Edits to an antibody Fv against nitrogen regulatory protein P-II

The target was nitrogen regulatory protein P-II from Thiomicrorhabdus.

Target sequence: MPVVTHDEKVIQIITSSSLESRLIDTFEKIGITGYTAFNVRGNGDSGIQDSHIDADTNILLMIVTNPESYVRLMEALNKYKRRGQHLMVFSMNTEVLS

Starting Fv, with VH and VL each numbered sequentially: VH: DVQLKQSGSSLVQPSQSLSVTCTVSGFSLATNQVHWVRQSPGKGLEWLGVIYKSGSTDYNAAFISRLSITKDNSKSQVFFKMNSLQARDTAIYYCARLTIGPSYSAWDVYWGQGTSVTVSS VL: DIQVTQTPSSLSASLGGKVTITCKTSQDVKGIIAWYQHKPGKGPRLLIHYASKLQPGIPSRFSGSGSGRDYSFSISNLEPEDIATYYCLQYFLGDTFGGGTKLEIK

Co-folded model of the target and the binder:
Amino acid sequence: MPVVTHDEKVIQIITSSSLESRLIDTFEKIGITGYTAFNVRGNGDSGIQDSHIDADTNILLMIVTNPESYVRLMEALNKYKRRGQHLMVFSMNTEVLS
Amino acid sequence: DVQLKQSGSSLVQPSQSLSVTCTVSGFSLATNQVHWVRQSPGKGLEWLGVIYKSGSTDYNAAFISRLSITKDNSKSQVFFKMNSLQARDTAIYYCARLTIGPSYSAWDVYWGQGTSVTVSS
Amino acid sequence: DIQVTQTPSSLSASLGGKVTITCKTSQDVKGIIAWYQHKPGKGPRLLIHYASKLQPGIPSRFSGSGSGRDYSFSISNLEPEDIATYYCLQYFLGDTFGGGTKLEIK
Repeated sequence: MPVVTHDEKVIQIITSSSLESRLIDTFEKIGITGYTAFNVRGNGDSGIQDSHIDADTNILLMIVTNPESYVRLMEALNKYKRRGQHLMVFSMNTEVLS
Repeated sequence: DVQLKQSGSSLVQPSQSLSVTCTVSGFSLATNQVHWVRQSPGKGLEWLGVIYKSGSTDYNAAFISRLSITKDNSKSQVFFKMNSLQARDTAIYYCARLTIGPSYSAWDVYWGQGTSVTVSS
Repeated sequence: DIQVTQTPSSLSASLGGKVTITCKTSQDVKGIIAWYQHKPGKGPRLLIHYASKLQPGIPSRFSGSGSGRDYSFSISNLEPEDIATYYCLQYFLGDTFGGGTKLEIK
């Protein structure tokens, strides 16, 4: 059987865990139903504060989605950045095995 | 089958409130959002608001001061309430399941039958 | 808020003919435009999403195109069942319907 793939986008978002629920609400608005969340540690993330506030941890959210939802998500994330939220956002083209 | 069934048509006096119940079947409110849209003779279709699976809401800015959407997941019911109705609010009000931008490039779109609301002057 | 201007507000056309409806947006919506058909007594019917993608079960005589701020919707080989009001929707930033186009077939 030949391998069949789809072209999609991978979006990765590194930010504070305090934004997680708001970002998940944004995904829902766009119709994105699947994501993977990772607790992460890094240098330079989430405002780069040496804070001992218990609720301030870093997450990485990974989403694979179609080009339509990608356009909508990237604009919504850009709006977060314009409002002063600290987000690092990556995207790349990918092929998803059918 | 997915269905959204709305409470019946209403005649409302000016300044009074509208209440519409949308009862859903074939899907869960715990995992799906429900939108509200109206169609008026003068303005056509207008998006009014949405209630998300979490119970949080977004409203059209023009309606936010007088609109309340709530739900009861166990009864599969969404409750639409709009206060201070005037003649311009005469319209057909719809609840809908609008799933936008799924991975497979097709939308699942289902509408209630509509609730005709007349605001007498 | 993104404003949507839909033209024309009404159309009259012959069976078998072709009509075109346009939507202009106040800013680039990057192709995030849908087209709906609305008939009295029924909920709106989604025809096209993402400017040009037909929904399953929608005849290919319906088509959409455009980019940036300028979008078009066409119906070819008009049939009696196409009598309806048609709406564009931008869903890039918020949700804004166009004013609608009433189509009559003479």

Every structure and binding outcome described here was computed, and nothing was measured.

The first design made the edit S54G in CDR-H2 of VH, and predicted affinity was essentially unchanged. The serine had no stable contact with the target, and the glycine had none either. Removing a hydroxyl that was not engaged in this model apparently cost nothing, and the added backbone freedom brought no benefit. The starting Fv remained the baseline.

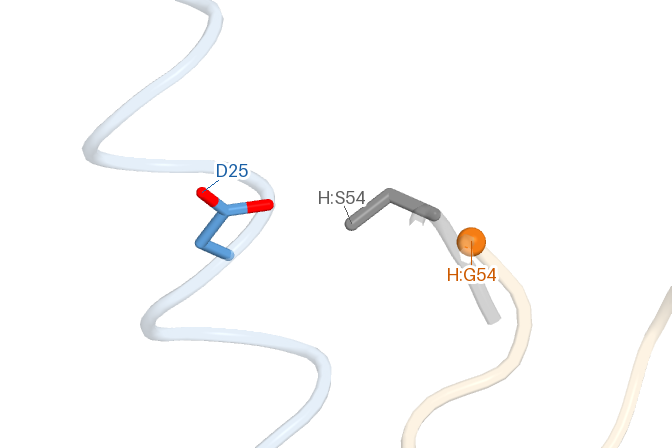
VH S54G near target D25, with the old side chain in gray, the new one in orange and target residues in blue. The close-ups each come from a single predicted structure, whose polar contacts are dashed; the description keeps to bonds found in a majority of the models.

VH S103G, in CDR-H3, also left predicted affinity about where it had been. The serine had only grazed target E8 and N66, and the glycine made no lasting contact. Such marginal contacts seem to have contributed little, and the edit was not kept.

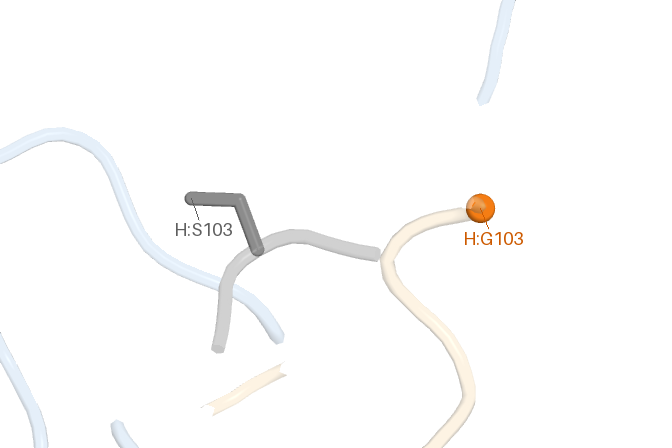
VH S103G, with the old binder overlaid on the new pose and no target residue near enough to draw.

At the neighboring CDR-H3 position, VH Y104G increased predicted affinity. Despite its size, the tyrosine had only brushed target N66, and the glycine lay just as lightly against N66 and E68. The more informative change was elsewhere in the loop, where VH I100 and W107 both began to pack against target E68. Removing a bulky, little-used ring, or giving the backbone the flexibility of glycine, may have let CDR-H3 settle closer to that glutamate. This design became the baseline.

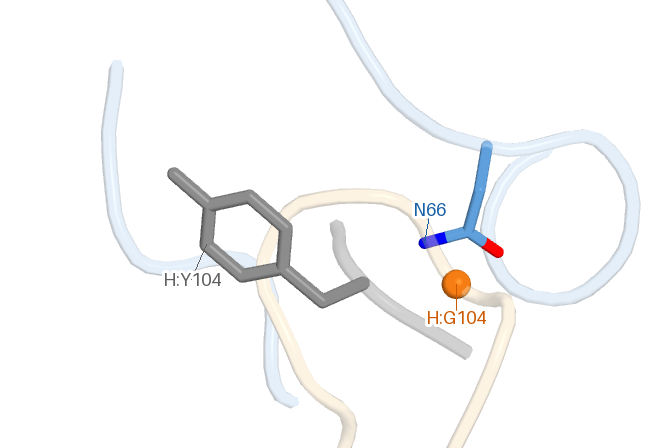
VH Y104G beside target N66.

VL Y50N, in CDR-L2, brought a large predicted loss. The tyrosine had lain across target P67, E68 and V71, all on one helix. With asparagine the complex could not be placed with confidence, so there were no reliable new contacts to compare. A broad aromatic ring suits the nonpolar surfaces of proline and valine, and a short, polar amide probably could not cover them. Y50 was retained.

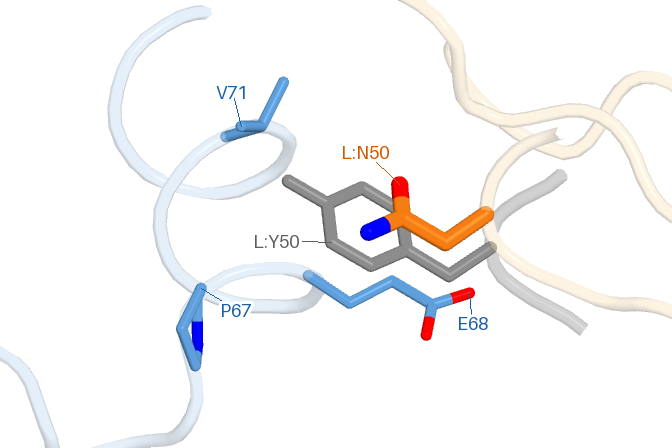
VL Y50N with target P67, E68 and V71.

With VL F92W, in CDR-L3, predicted affinity was much lower than in the baseline. The phenylalanine had packed against target E75, further along the same helix, whereas the tryptophan design gave no trustworthy binding pose. The larger indole may have been too bulky for the site, although no specific clash could be established from so uncertain a model. The edit was dropped.

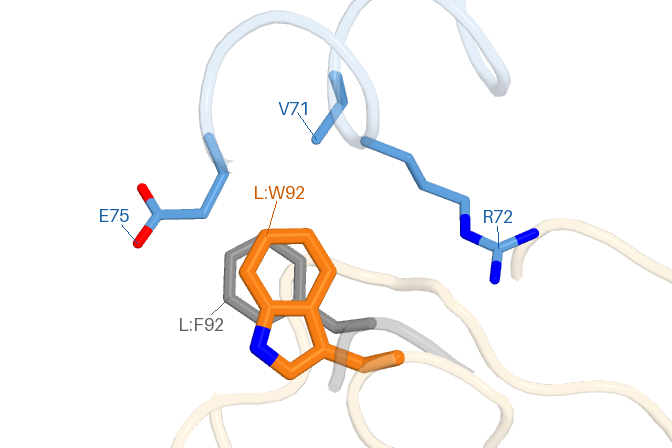
VL F92W with target V71, R72 and E75.

The next design combined VH K53P in CDR-H2 with VL D95Y in CDR-L3, and it was predicted to bind more tightly. VH K53 had packed against target E28 and hydrogen-bonded to it through the backbone. Proline, which has no backbone NH, kept the packing but not the bond, while the adjacent VH S54 gained a hydrogen bond to E28. In VL, D95 had made no steady contact, and the longer tyrosine reached target R72 with a hydrogen bond. A more rigid CDR-H2 and a new link to R72 are both plausible benefits, but neither edit was tested alone, so the gain belongs to the pair. Both entered the baseline.

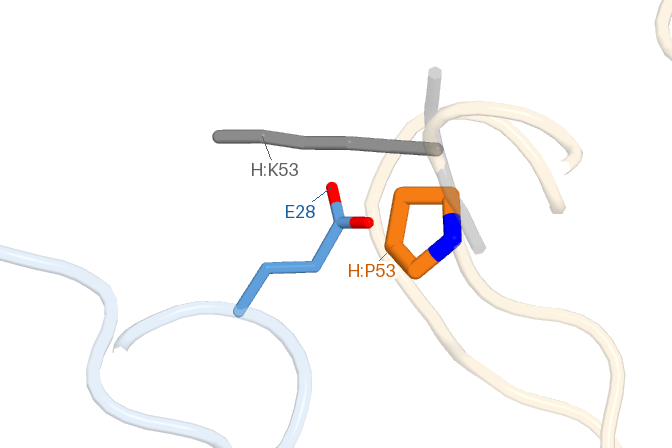
VH K53P beside target E28.

VL Y91K, in CDR-L3, decreased predicted affinity. The tyrosine had done several jobs, hydrogen-bonding to target E68, packing against E68 and R72, and making a backbone hydrogen bond to R72. Lysine replaced all of these with a salt bridge to E68. The surrounding interface also shifted: VL K30 gained packing and a salt bridge with target E75, and VL I32 packed against E68, but VH I100 and W107 lost their packing on E68, and W107 its hydrogen bond as well. The new charge pairs apparently did not make up for the ring and the CDR-H3 contacts, and the baseline stood.

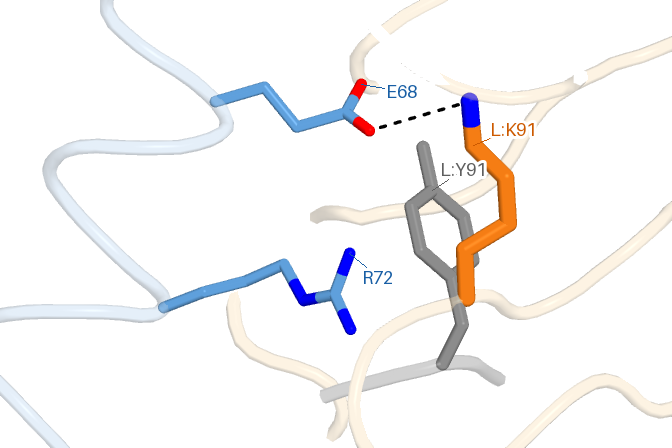
VL Y91K with target E68 and R72.

VH I100Q, in CDR-H3, made no appreciable difference to predicted affinity. Isoleucine had packed against target E68, whereas glutamine formed hydrogen bonds with N66, E68 and S69. Polar groups give up bonds to water when they meet at an interface, so the new bonds may have been worth no more than the packing they replaced. The baseline kept isoleucine.

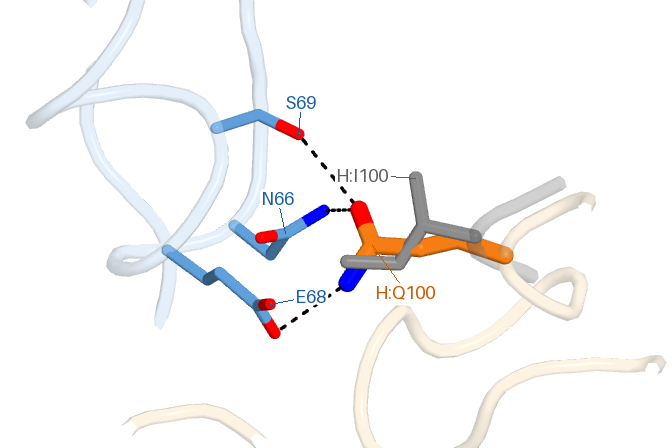
VH I100Q with target N66, E68 and S69.

VL F92L produced a predicted gain. In this baseline the phenylalanine packed against target V71 and E75, and the leucine packed against R72 and E75 instead. Arginine and glutamate have nonpolar stems beneath their charged tips, and a compact aliphatic side chain may fit against these more easily than a rigid ring. Together with the tryptophan result, this suggested a hydrophobic site with limited room. L92 was carried forward into the baseline.

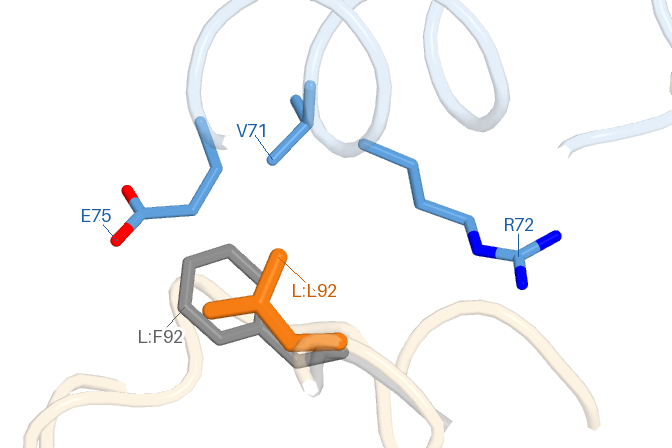
VL F92L with target V71, R72 and E75.

The design with VL I32F, in CDR-L1, was predicted to bind far more weakly. Isoleucine had packed against target V71 and R72, and phenylalanine kept both contacts while extending to E68. However, VH W107 lost its hydrogen bond and packing with E68, and the VL framework residue H49 lost its hydrogen bond to the same glutamate. The larger ring probably crowded E68 and displaced its other partners, so a local increase in contact came at the expense of the wider interface. The edit was not kept.

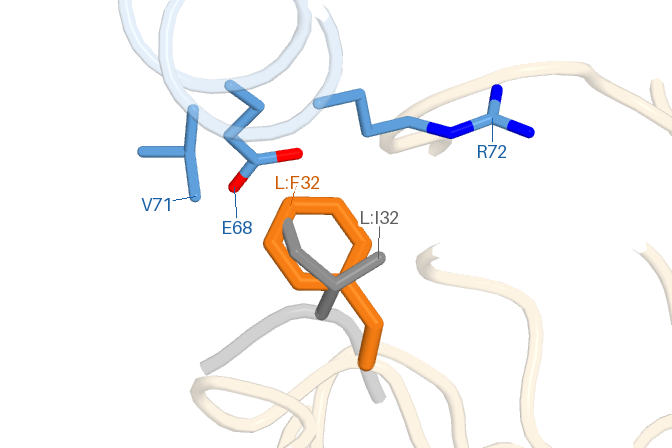
VL I32F with target E68, V71 and R72.

Making VL Y50R and VL Y91D together lowered predicted affinity sharply. Arginine at VL 50 still packed against target E68 but no longer covered P67 or V71. Aspartate at VL 91 formed a salt bridge with target R72 in place of the tyrosine's packing and hydrogen bonds. VL K30 also lost its packing on V71, VL I32 its packing on R72, and VL Y95 its hydrogen bond to R72. The loss could not be divided between the edits, though it agreed with the earlier losses on replacing either tyrosine. Complementary charges seemed a poor substitute for the two rings, and neither edit was adopted.

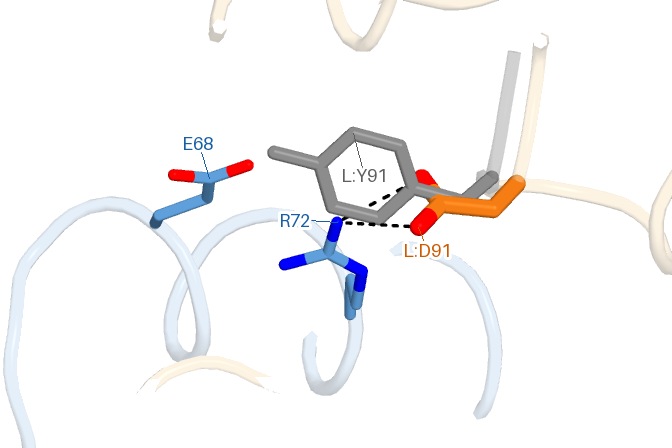
VL Y91D with target E68 and R72.

VL Y91R on its own was inferior to the baseline in predicted affinity. Arginine preserved more of the tyrosine's role than lysine had, keeping the packing and backbone hydrogen bond with target R72 while forming a salt bridge to E68. It also put a positive charge close to R72, and VL H49 lost its hydrogen bond to E68. Repulsion may have contributed, but the feature common to all three replacements was a charged side chain in place of the ring. A neutral aromatic that can engage both an acidic and a basic neighbor appeared to suit this position better, and Y91 stayed.

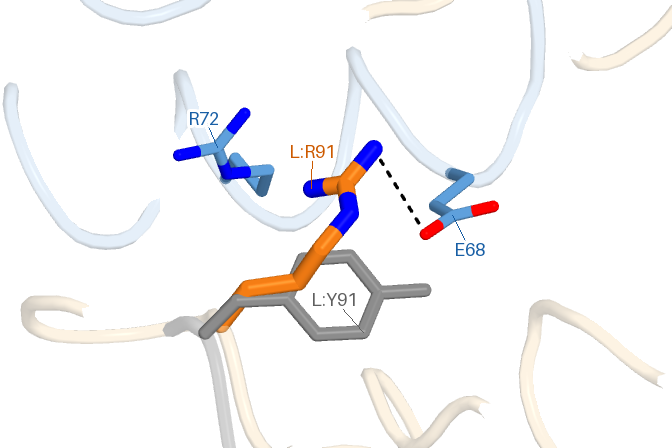
VL Y91R with target E68 and R72.

Predicted affinity held roughly level with VL L92V. The shorter valine kept the packing against target E75 but no longer packed against R72, while VL K30 gained packing on E75. The R72 contact therefore seemed dispensable here, or was offset by the new one, and a modest aliphatic size may matter more than the exact shape. Leucine remained in the baseline.

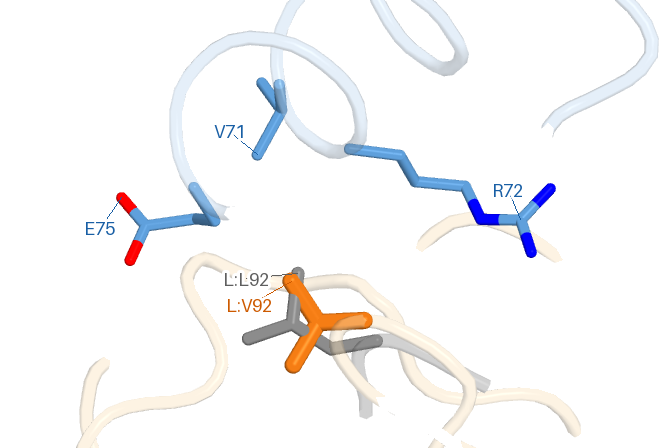
VL L92V with target V71, R72 and E75.

Pairing VH P102K in CDR-H3 with VL A51T in CDR-L2 gave neither a predicted gain nor a predicted loss. VH P102 had no stable target contact in this baseline, and the lysine made a hydrogen bond to target N66 through its backbone, with no role for its charge. VL 51 had no steady contact as either alanine or threonine. VH W107 lost its packing on target E68, which may have offset the new bond. Neither edit was carried forward.

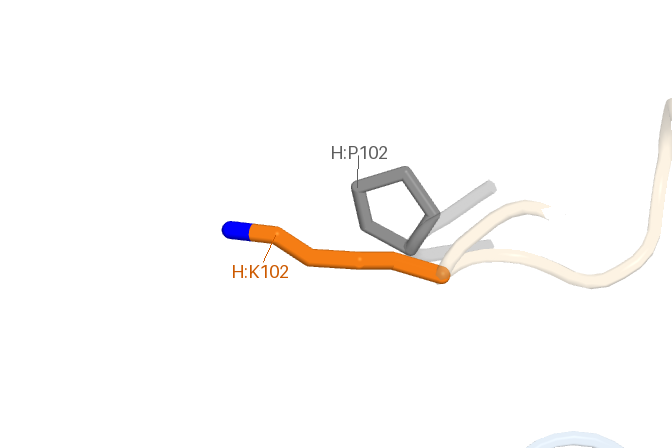
VH P102K, with no target residue near enough to draw.

VH I100Q was then tested on the baseline containing VL L92, and predicted affinity again stayed about the same. As before, packing against target E68 gave way to hydrogen bonds with N66, E68 and S69. The same result in both backgrounds supported the view that this position accepts either kind of contact. Isoleucine was retained.

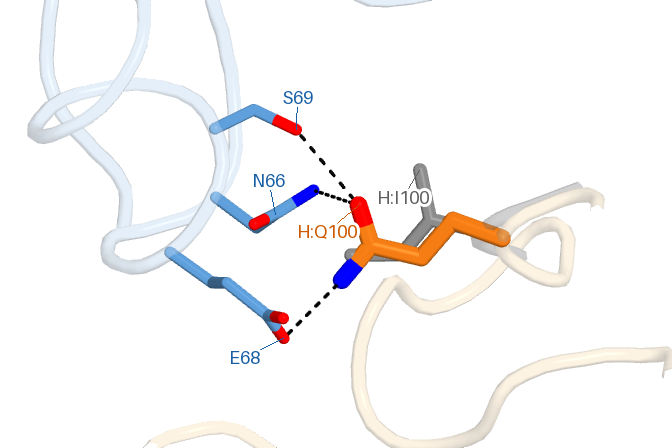
VH I100Q with target N66, E68 and S69.

VH P102K alone had no clear effect on predicted affinity. Lysine again made a backbone hydrogen bond to target N66 where proline had no steady contact, this time without the loss of VH W107 packing. The bond thus appeared to add little even when that packing was intact, and VL A51T had probably been close to neutral too. The baseline was unchanged.

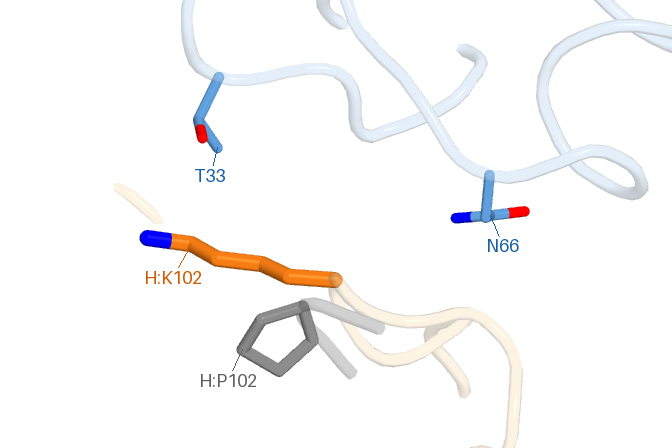
VH P102K with target T33 and N66.

The best design overall carried VH K53P and Y104G with VL F92L and D95Y. Its predicted affinity was much higher than that of the starting Fv, and its interface was modelled with confidence.

Final Fv: VH: DVQLKQSGSSLVQPSQSLSVTCTVSGFSLATNQVHWVRQSPGKGLEWLGVIYPSGSTDYNAAFISRLSITKDNSKSQVFFKMNSLQARDTAIYYCARLTIGPSGSAWDVYWGQGTSVTVSS VL: DIQVTQTPSSLSASLGGKVTITCKTSQDVKGIIAWYQHKPGKGPRLLIHYASKLQPGIPSRFSGSGSGRDYSFSISNLEPEDIATYYCLQYLLGYTFGGGTKLEIK

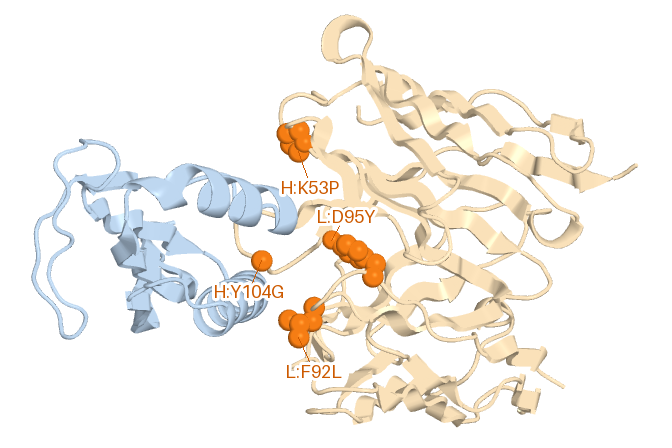
The final complex, with the target in pale blue, the binder in pale orange and side chains that differ from the start as orange spheres.

The predictions favor a binder that grips the target helix from P67 to E75, with E68 at the center. In the final model that glutamate took hydrogen bonds from VH W107, VL H49 and VL Y91, and packing from VH I100 and W107 and VL Y50 and Y91. Tyrosine was preferred at VL 50, covering target P67 and V71, and at VL 91, spanning target E68 and R72. Moderate aliphatic side chains suited the neighboring sites: isoleucine at VL 32, and leucine or valine at VL 92 against target E75. Glycine was favored over tyrosine at VH 104, while VH 100 accepted isoleucine or glutamine.

A second patch, target E28 and K29, was held by VH Q33, Y52, P53 and S54, with a salt bridge from VH D58 to K29. Proline at VH 53 was favored in combination with VL Y95, which hydrogen-bonded to target R72. The predictions argue against larger aromatics at VL 32 and 92, against trading the tyrosines at VL 50 and 91 for small polar or charged residues, and against adding a contact that pulls other partners off target E68. Extra hydrogen bonds around target N66 brought no predicted benefit.